Swapping residues in a nanobody against a Vibrio heme-binding protein

The target, the substrate-binding protein of a Vibrio heme/hemin ABC transporter: ARKAQAESLKQDVQAQVQALNANQPNQAKKKKVLFLLIHEGRPANVAGSQTTPDAIIQLAGGQNPAATQLSSYKPLSTEAMVEMQPDVILVSGRSYETLGGADAILKAMPLLAATPAGKNKDIITIDGHALVGGLGLKSLAEAKRLNALLYP

The starting nanobody: QVQLVESGGGLVQAGGSLRLSCAASGSDFIILQMGWYRQAPGKQRELVAVIRLNGGTKYADSVEGRSTISSDNAKNTVYLQLSSLKPEDTAVYYCNANGLNLETGTLSEGYWGQGTQVTVSS

Predicted structure:
């Protein structure tokens, strides 16, 4: 029973990944996406390679500009974020609420107005449960949701 | 289980070129990144180049301008074209893949091939 359930889950995951791959643009049109951990009074941390947000971004068909040079979560200055020119900024839903929403985040980090994400207020939440280990289906559900938001 | 099979190594004269290939097989893994590392005798394994599912690449300084990493995602295969080879490029080249382990639903520590020898003669 457990082996049959594990195989069914694996097949479902594979089908979701195939659907996501079918709904992606060519490389030149892929959206740039950063995931930020934002803390009052400290530099924000960005999710680099080997992080769950990076996996979600990749599965959703986005490009994570932080992941080519950084692994794990690393501090990133606002100036460096601007240089990366993200189209979308991801934060956890809890962090979004705690910070007061997109307008409050942009007011706290006004240099982001020089990025497409800031200019268009494309600050999107990701379910915090998708970010904790052990629940790959929730991570994939978030990747599917993000894919639809990136490429409507 | 993911299996990585390298090919394309061999003996080449300085100034020459080689194309390394790495094919990934297995159904329990979603590949998010593939790459190449090398290890010369008496030295630690070092990055050569990586390519991500989204197409982002990174090269070690020692091979930048002399190498191109590319992928055929339909075949789960990554290629490393090395040109203007030097004796210091002599090493065992290892393929690596990282991604999502479908049995655990978590990011894996990665999988390694057995390596392919590249020897550059002067």
């Amino acid at each position: 029973a457990r082996k049959a359930q594990a195989e069914s889950l694996k097949q479902d995951v594979q089908a979701q990944v195939q659907a996501l791959n079918a709904n992606q643009p060519n490389q030149a049109k892929k959206k740039k996406v950063l995931f930020l951990l934002i803390h009052e009074g400290r530099p924000a941390n960005v999710a680099g390679s080997q992080t769950t947000p990076d996996a979600i971004i990749q599965l959703a068909g986005g490009q994570n500009p932080a992941a080519t040079q950084l692994s794990s979560y690393k501090p990133l200055s606002t100036e460096a974020m601007v240089e990366m020119q993200p189209d979308v900024i991801l934060v956890s839903g809890r962090s979004y609420e705690t910070l007061g929403g997109a307008d409050a985040i942009l007011k706290a980090m006004p240099l982001l107005a020089a990025t497409p994400a800031g200019k268009n207020k494309d600050i999107i939440t990701i379910d915090g449960h998708a970010l904790v280990g052990g629940l790959g289906l929730k991570s994939l559900a978030e990747a599917k949701r993000l894919n639809a938001l990136l490429y409507p | 289980q993911v299996q990585l099979v390298e090919s394309g190594g061999g003996l080449v004269q300085a100034g020459g070129s080689l194309r390394l290939s790495c094919a990934a097989s297995g159904s329990d893994f979603i590949i998010l990144q593939m790459g190449w590392y090398r290890q010369a005798p008496g030295k630690q394994r070092e990055l050569v180049a990586v390519i991500r599912l989204n197409g982002g690449t990174k090269y070690a300084d020692s091979v930048e301008g002399r190498s191109t990493i590319s992928s055929d995602n339909a075949k789960n295969t990554v290629y490393l074209q090395l040109s203007s080879l030097k004796p210091e490029d002599t090493a065992v080249y290892y393929c690596n893949a990282n991604g999502l382990n479908l049995e655990t639903g978590t990011l894996s520590e990665g999988y390694w091939g057995q390596g392919t020898q590249v020897t550059v003669s002067s």

The site is mostly helical, running across target K10 to V17 and Q50 to Q69, with loop residue Q27 alongside. Numbering is sequential along each chain, without an antibody scheme. All structures are computed, and binding changes express a model's assessment of each interface rather than a measurement. Each round alters the parent, the best design so far, and residues belong to the nanobody unless marked as the target's.

In CDR1, D28 forms a salt bridge with target K10, while CDR3's N101 and T104 make no steady contact. What follows from D to F at position 28, N to P at 101 and T to S at 104? Predicted binding is weaker, and the model cannot place the variant reliably. Phenylalanine cannot form the salt bridge, though proline may also strain CDR3.

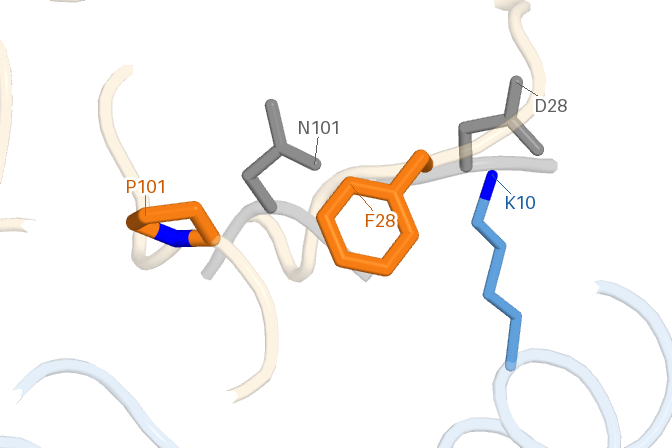
D to F at 28 and N to P at 101 near target K10, with old side chains gray, new ones orange and target residues blue. These views use one predicted model apiece and draw its polar contacts as dashes; the text goes by what most predictions agree on, which may be fewer bonds.

L32 in CDR1 rests against target A55, Q58 and L59. How does L to F at position 32 fare? Predicted affinity falls, with no dependable pose. This single swap suggests that the patch suits leucine better than a rigid ring.

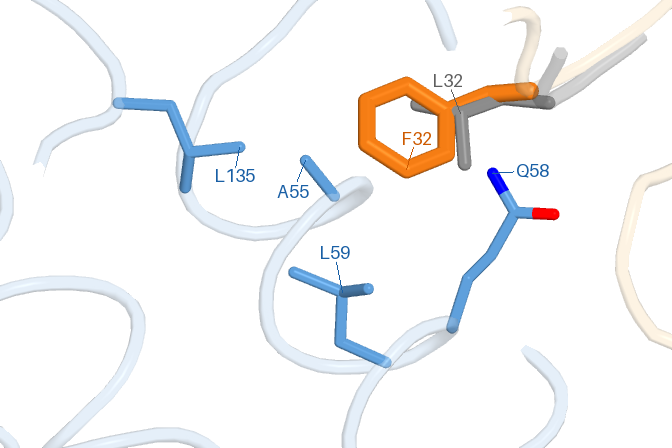
L to F at 32 beside target A55, Q58 and L59.

In CDR2, the L53 backbone hydrogen-bonds to target Q58, and G56 grazes target Q27 and T68. What about L to Y at position 32, L to V at 53 and G to R at 56? The variant is predicted to bind far worse, and its placement is uncertain. A ring at 32 is again suspect, but the other swaps could contribute.

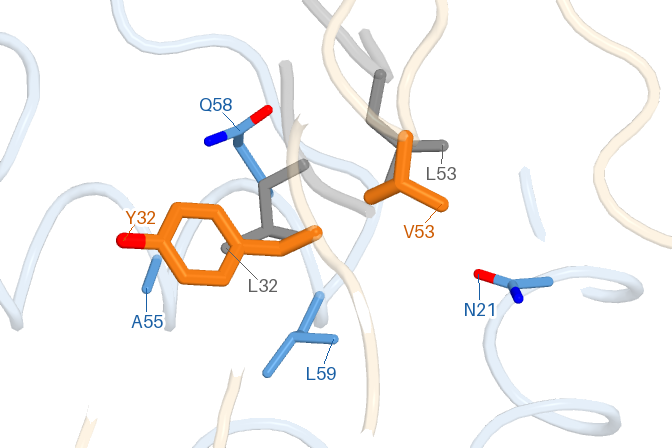
L to Y at 32 and L to V at 53 near target A55, Q58 and L59.

G55 only brushes target Q27, and CDR3's T106 has no lasting contact. What do G to E at position 55 and T to K at 106 do? This is expected to be a weaker binder. With no trustworthy pose, contacts offer no explanation, though the turn may need glycine's flexibility.

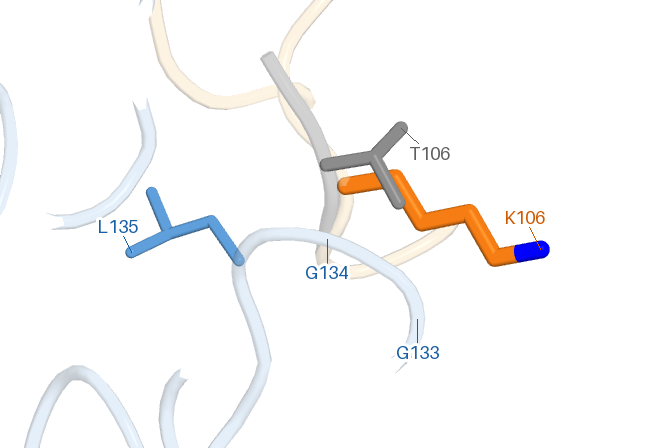
T to K at 106 near target G133, G134 and L135.

L100 in CDR3 has no steady partner either. How does L to P at position 100 turn out? Predicted binding weakens, and no clear pose emerges. Proline restricts the backbone and removes its NH, so it may distort the loop.

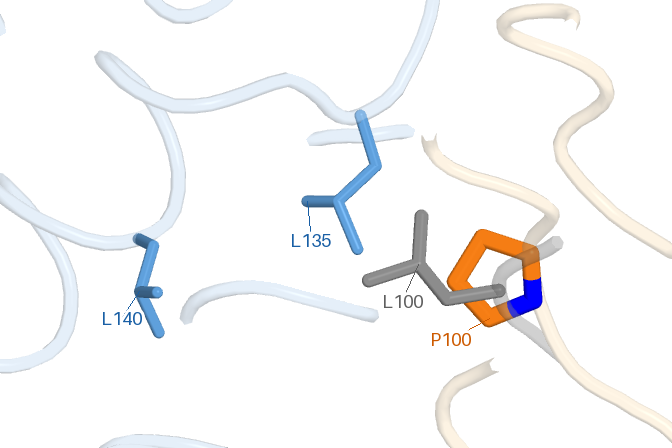
L to P at 100 near target L135 and L140.

CDR1's I30 touches target V17. In CDR2, R52 forms a salt bridge with target D54 and leans on target Q58, while N54 meets target Q63 and bonds through its backbone to target Q27. What comes of I to K at position 30, R to Y at 52 and N to Y at 54? Predicted affinity falls sharply, leaving the pose unresolved. Either losing the salt bridge or placing a charge beside valine could be costly.

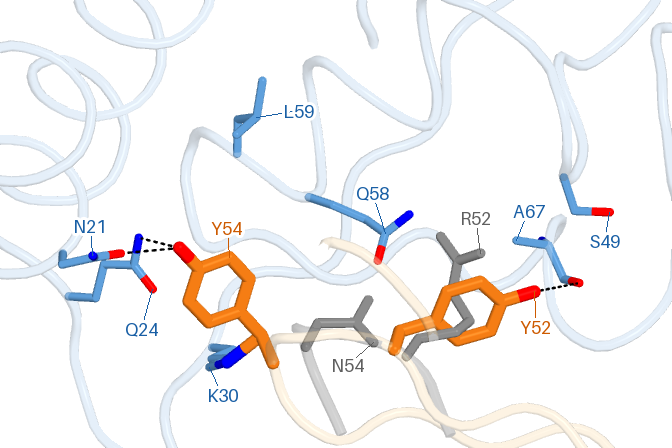
R to Y at 52 and N to Y at 54 near target K30, Q58 and A67.

With I30 on target V17 and G55 skimming target Q27, what happens after I to W at position 30 and G to P at 55? The design is predicted to bind worse and has no reliable placement. Tryptophan may be too bulky, or proline too stiff.

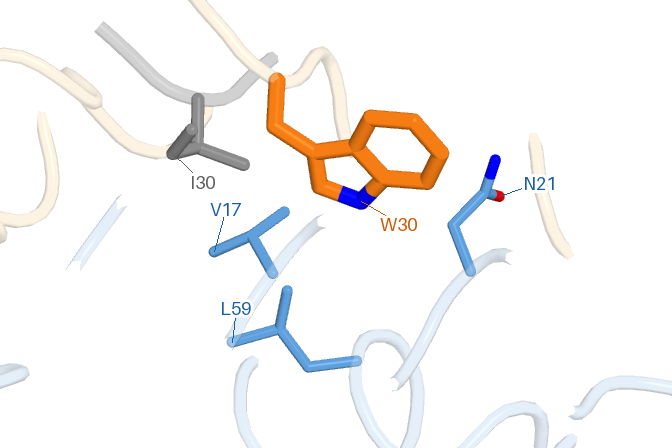
I to W at 30 near target V17, N21 and L59.

R to K at position 52 keeps the positive charge that pairs with target D54. What is the result? Predicted binding is much weaker, with no settled pose. Charge alone seems insufficient: arginine's longer reach and flat, hydrogen-bonding guanidinium group probably matter.

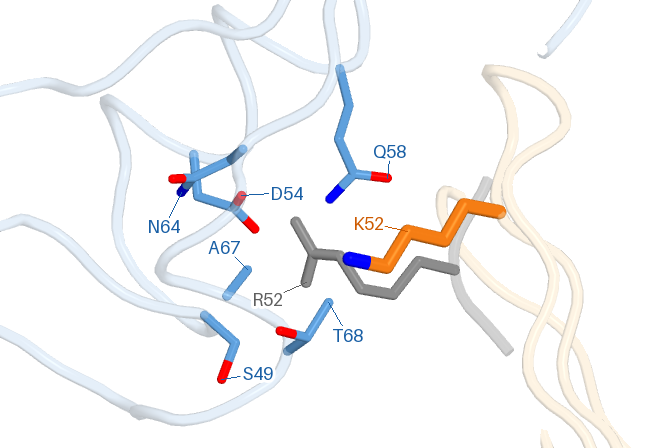
R to K at 52 near target D54, Q58 and A67.

Besides R52 on target D54, CDR2's K58 lightly touches target T68 and Q69, and CDR3's L102 lies against target V13 and Q14. How do R to Y at position 52, K to Q at 58 and L to N at 102 fare? The variant is expected to be a far weaker binder, again without a dependable pose. Losing arginine could suffice, although asparagine also removes a hydrophobic side chain.

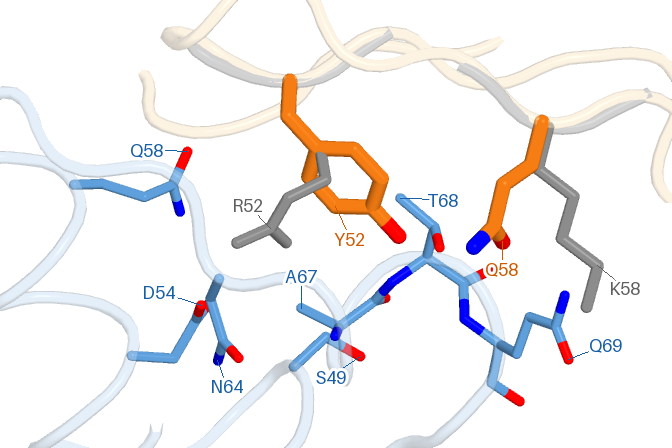
R to Y at 52 and K to Q at 58, laid onto the parent's pose near target D54, T68 and Q69.

D28 pairs with target K10, and I30 meets target V17. What about D to N at position 28 with I to V at 30? Predicted affinity falls. V30 still reaches target V17, but N28 only grazes target K10, and the S27 backbone loses its hydrogen bond to target Q14. The missing charge is the likelier cause.

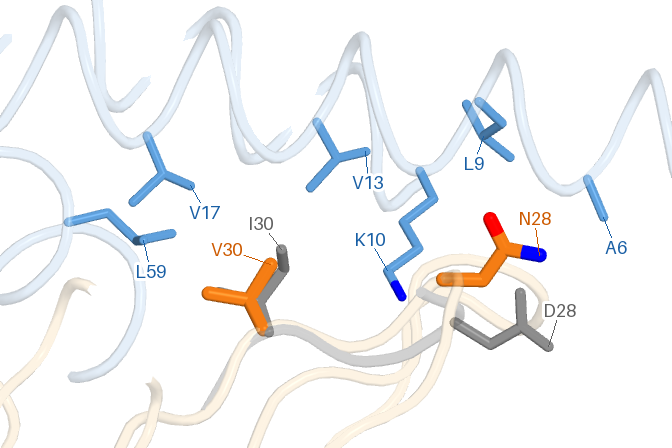
D to N at 28 and I to V at 30 near target K10 and V17, with the parent laid onto the new pose.

N54 contacts target Q27 and Q63, while K58 skims target T68 and Q69. What follows from N to Q at position 54 and K to F at 58? Predicted binding is much stronger, and this becomes the parent. Q54 hydrogen-bonds to target K30 and the backbone of target Q58, nestles against target G61 and G62, and adds a backbone bond to target Q63. F58 lies on target T68 and Q69. The L32 backbone now bonds to target Q58, and R52 gains target A67 and T68, though S27 loses its bond to target Q14. Glutamine's extra length plausibly brings its amide within reach of new partners, but the ring may help too.

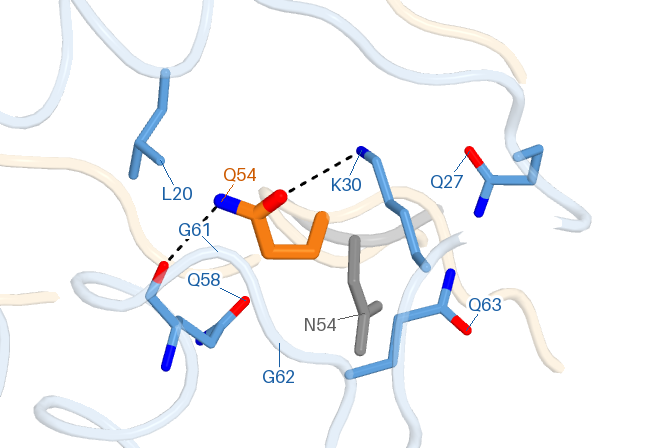
N to Q at 54 among target K30, Q58, G61, G62 and Q63.

R52 now touches target D54, A67 and T68, and CDR3's E109 brushes target Q50. What do R to L at position 52 and E to S at 109 do? Predicted affinity drops steeply. The pose shifts, L52 keeps only target T68, and Q54 loses its bond to target Q27. S109 settles against target Q50, which apparently cannot offset the lost salt bridge.

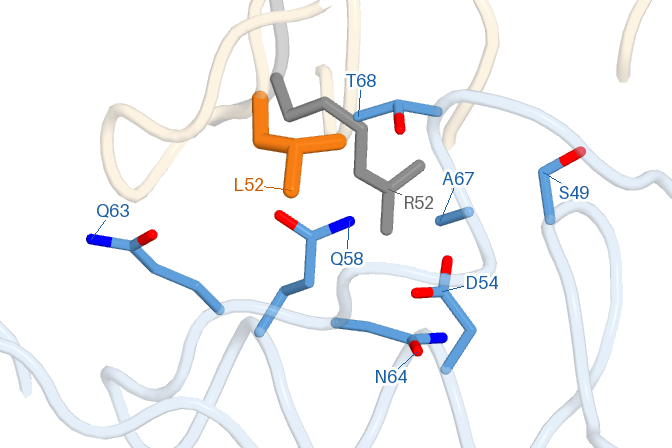
R to L at 52 near target D54, A67 and T68.

F58 covers target T68 and Q69, L102 touches target K10 and Q14, and CDR3's E103 has no steady partner. How about F back to K at position 58, L to I at 102 and E to L at 103? This is expected to be a stronger binder and becomes the parent. I102 adds target V13, and L103 reaches target A6 and K10, while K58 makes only light contact. S27 bonds to target K10 and Q14, and L53 leans on target Q58. Better hydrophobic coverage of the target's first helix is the likely gain, and the ring at 58 appears dispensable.

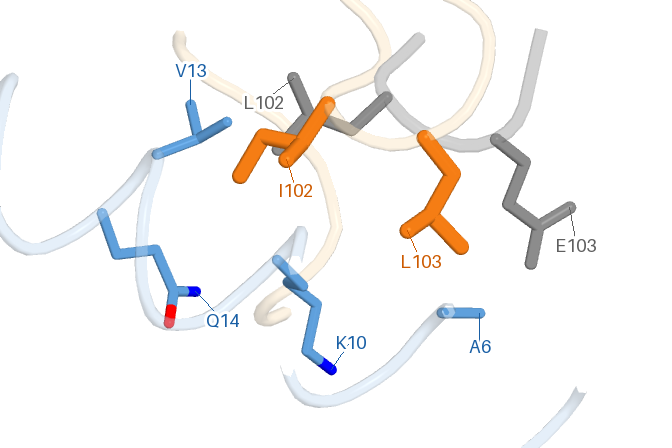
L to I at 102 and E to L at 103 along target A6, K10, V13 and Q14.

G56 grazes target T68, and CDR3's L107 rests on target Q50 and T51. What comes of G to T at position 56 and L to Q at 107? The variant is predicted to bind much worse. T56 makes only glancing contacts, while Q107 keeps target Q50 and bonds to the backbone of target T51. The F29 backbone gains a bond to target Q14, but S27, L32 and S108 lose theirs to target K10, Q58 and Q50, respectively. Either swap may unsettle the wider fit.

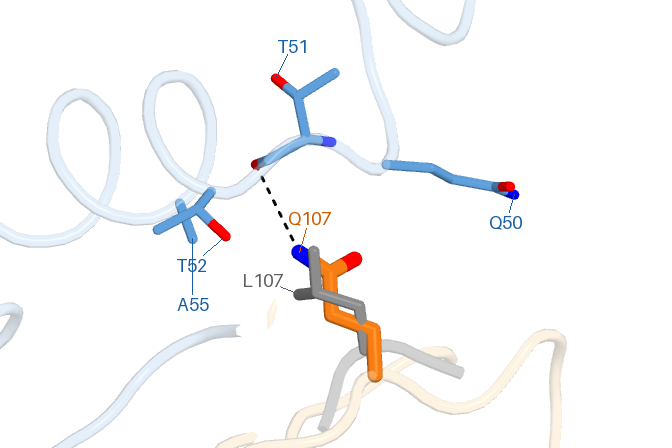
L to Q at 107 near target Q50 and T51.

Q54 bridges target K30 and Q58, CDR3's N98 brushes target Q50, and I102 covers target K10, V13 and Q14. What happens with Q to G at position 54, N to H at 98 and I to L at 102? Predicted binding is far weaker, and the pose moves. H98 bonds to target Q50, but G54 retains only a backbone bond to target Q58, and L102 touches only target V13. L32, R52 and L100 also lose contacts. Removing the glutamine side chain is probably the main cost.

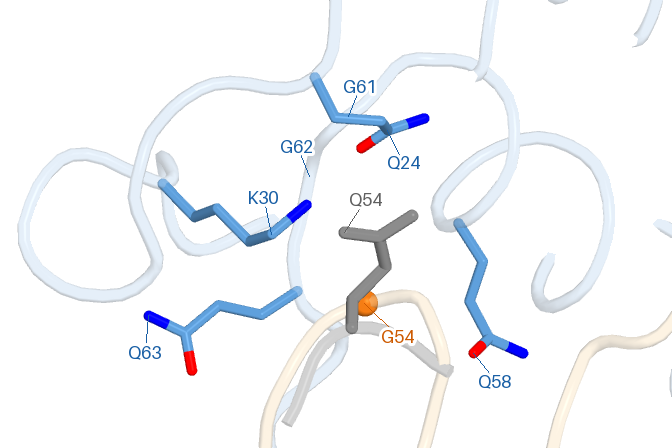
Q to G at 54 near target K30, Q58, G61 and G62.

G56 still only skims target T68. How does G to Q at position 56 fare? Predicted affinity rises, and the swap is kept. Q56 lies against target Q63 and T68 and hydrogen-bonds to the backbone of target N64. R52 regains target Q58, while Q54 stops packing against target Q63. A long, neutral amide seems to suit this polar edge; the earlier arginine and threonine came with other swaps and cannot be judged alone.

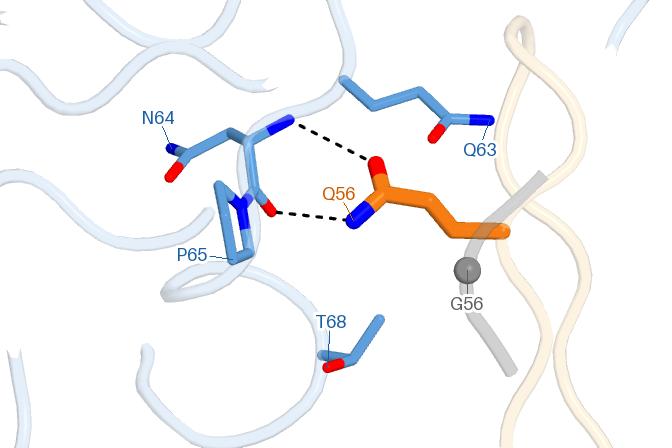
G to Q at 56 near target Q63, N64 and T68.

This design is the overall best, carrying Q54, Q56, I102 and L103. It has a confidently modelled interface and is predicted to bind far better than the start: QVQLVESGGGLVQAGGSLRLSCAASGSDFIILQMGWYRQAPGKQRELVAVIRLQGQTKYADSVEGRSTISSDNAKNTVYLQLSSLKPEDTAVYYCNANGLNILTGTLSEGYWGQGTQVTVSS

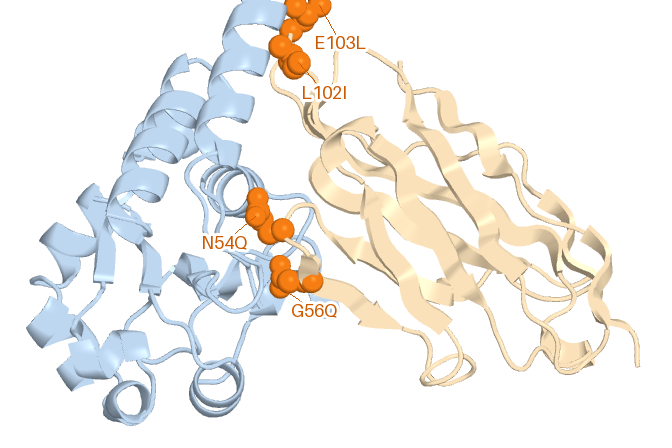
The final complex, with the target pale blue, the nanobody pale orange and side chains differing from the start as orange spheres.

The predictions favor arginine at 52 against target D54, and leucine at 32 against target A55 and Q58. They favor glutamine at 56 and, on evidence from combined swaps, at 54, both reaching exposed target backbone. Combined swaps also point to aspartate at 28 for target K10, branched hydrophobic side chains at 102 and 103 along the first helix, and leucine at 107 over target Q50 and T51. They argue against replacing R52 even with lysine, putting rings at 32 or proline at 100, and, less certainly, giving up glycine at 55.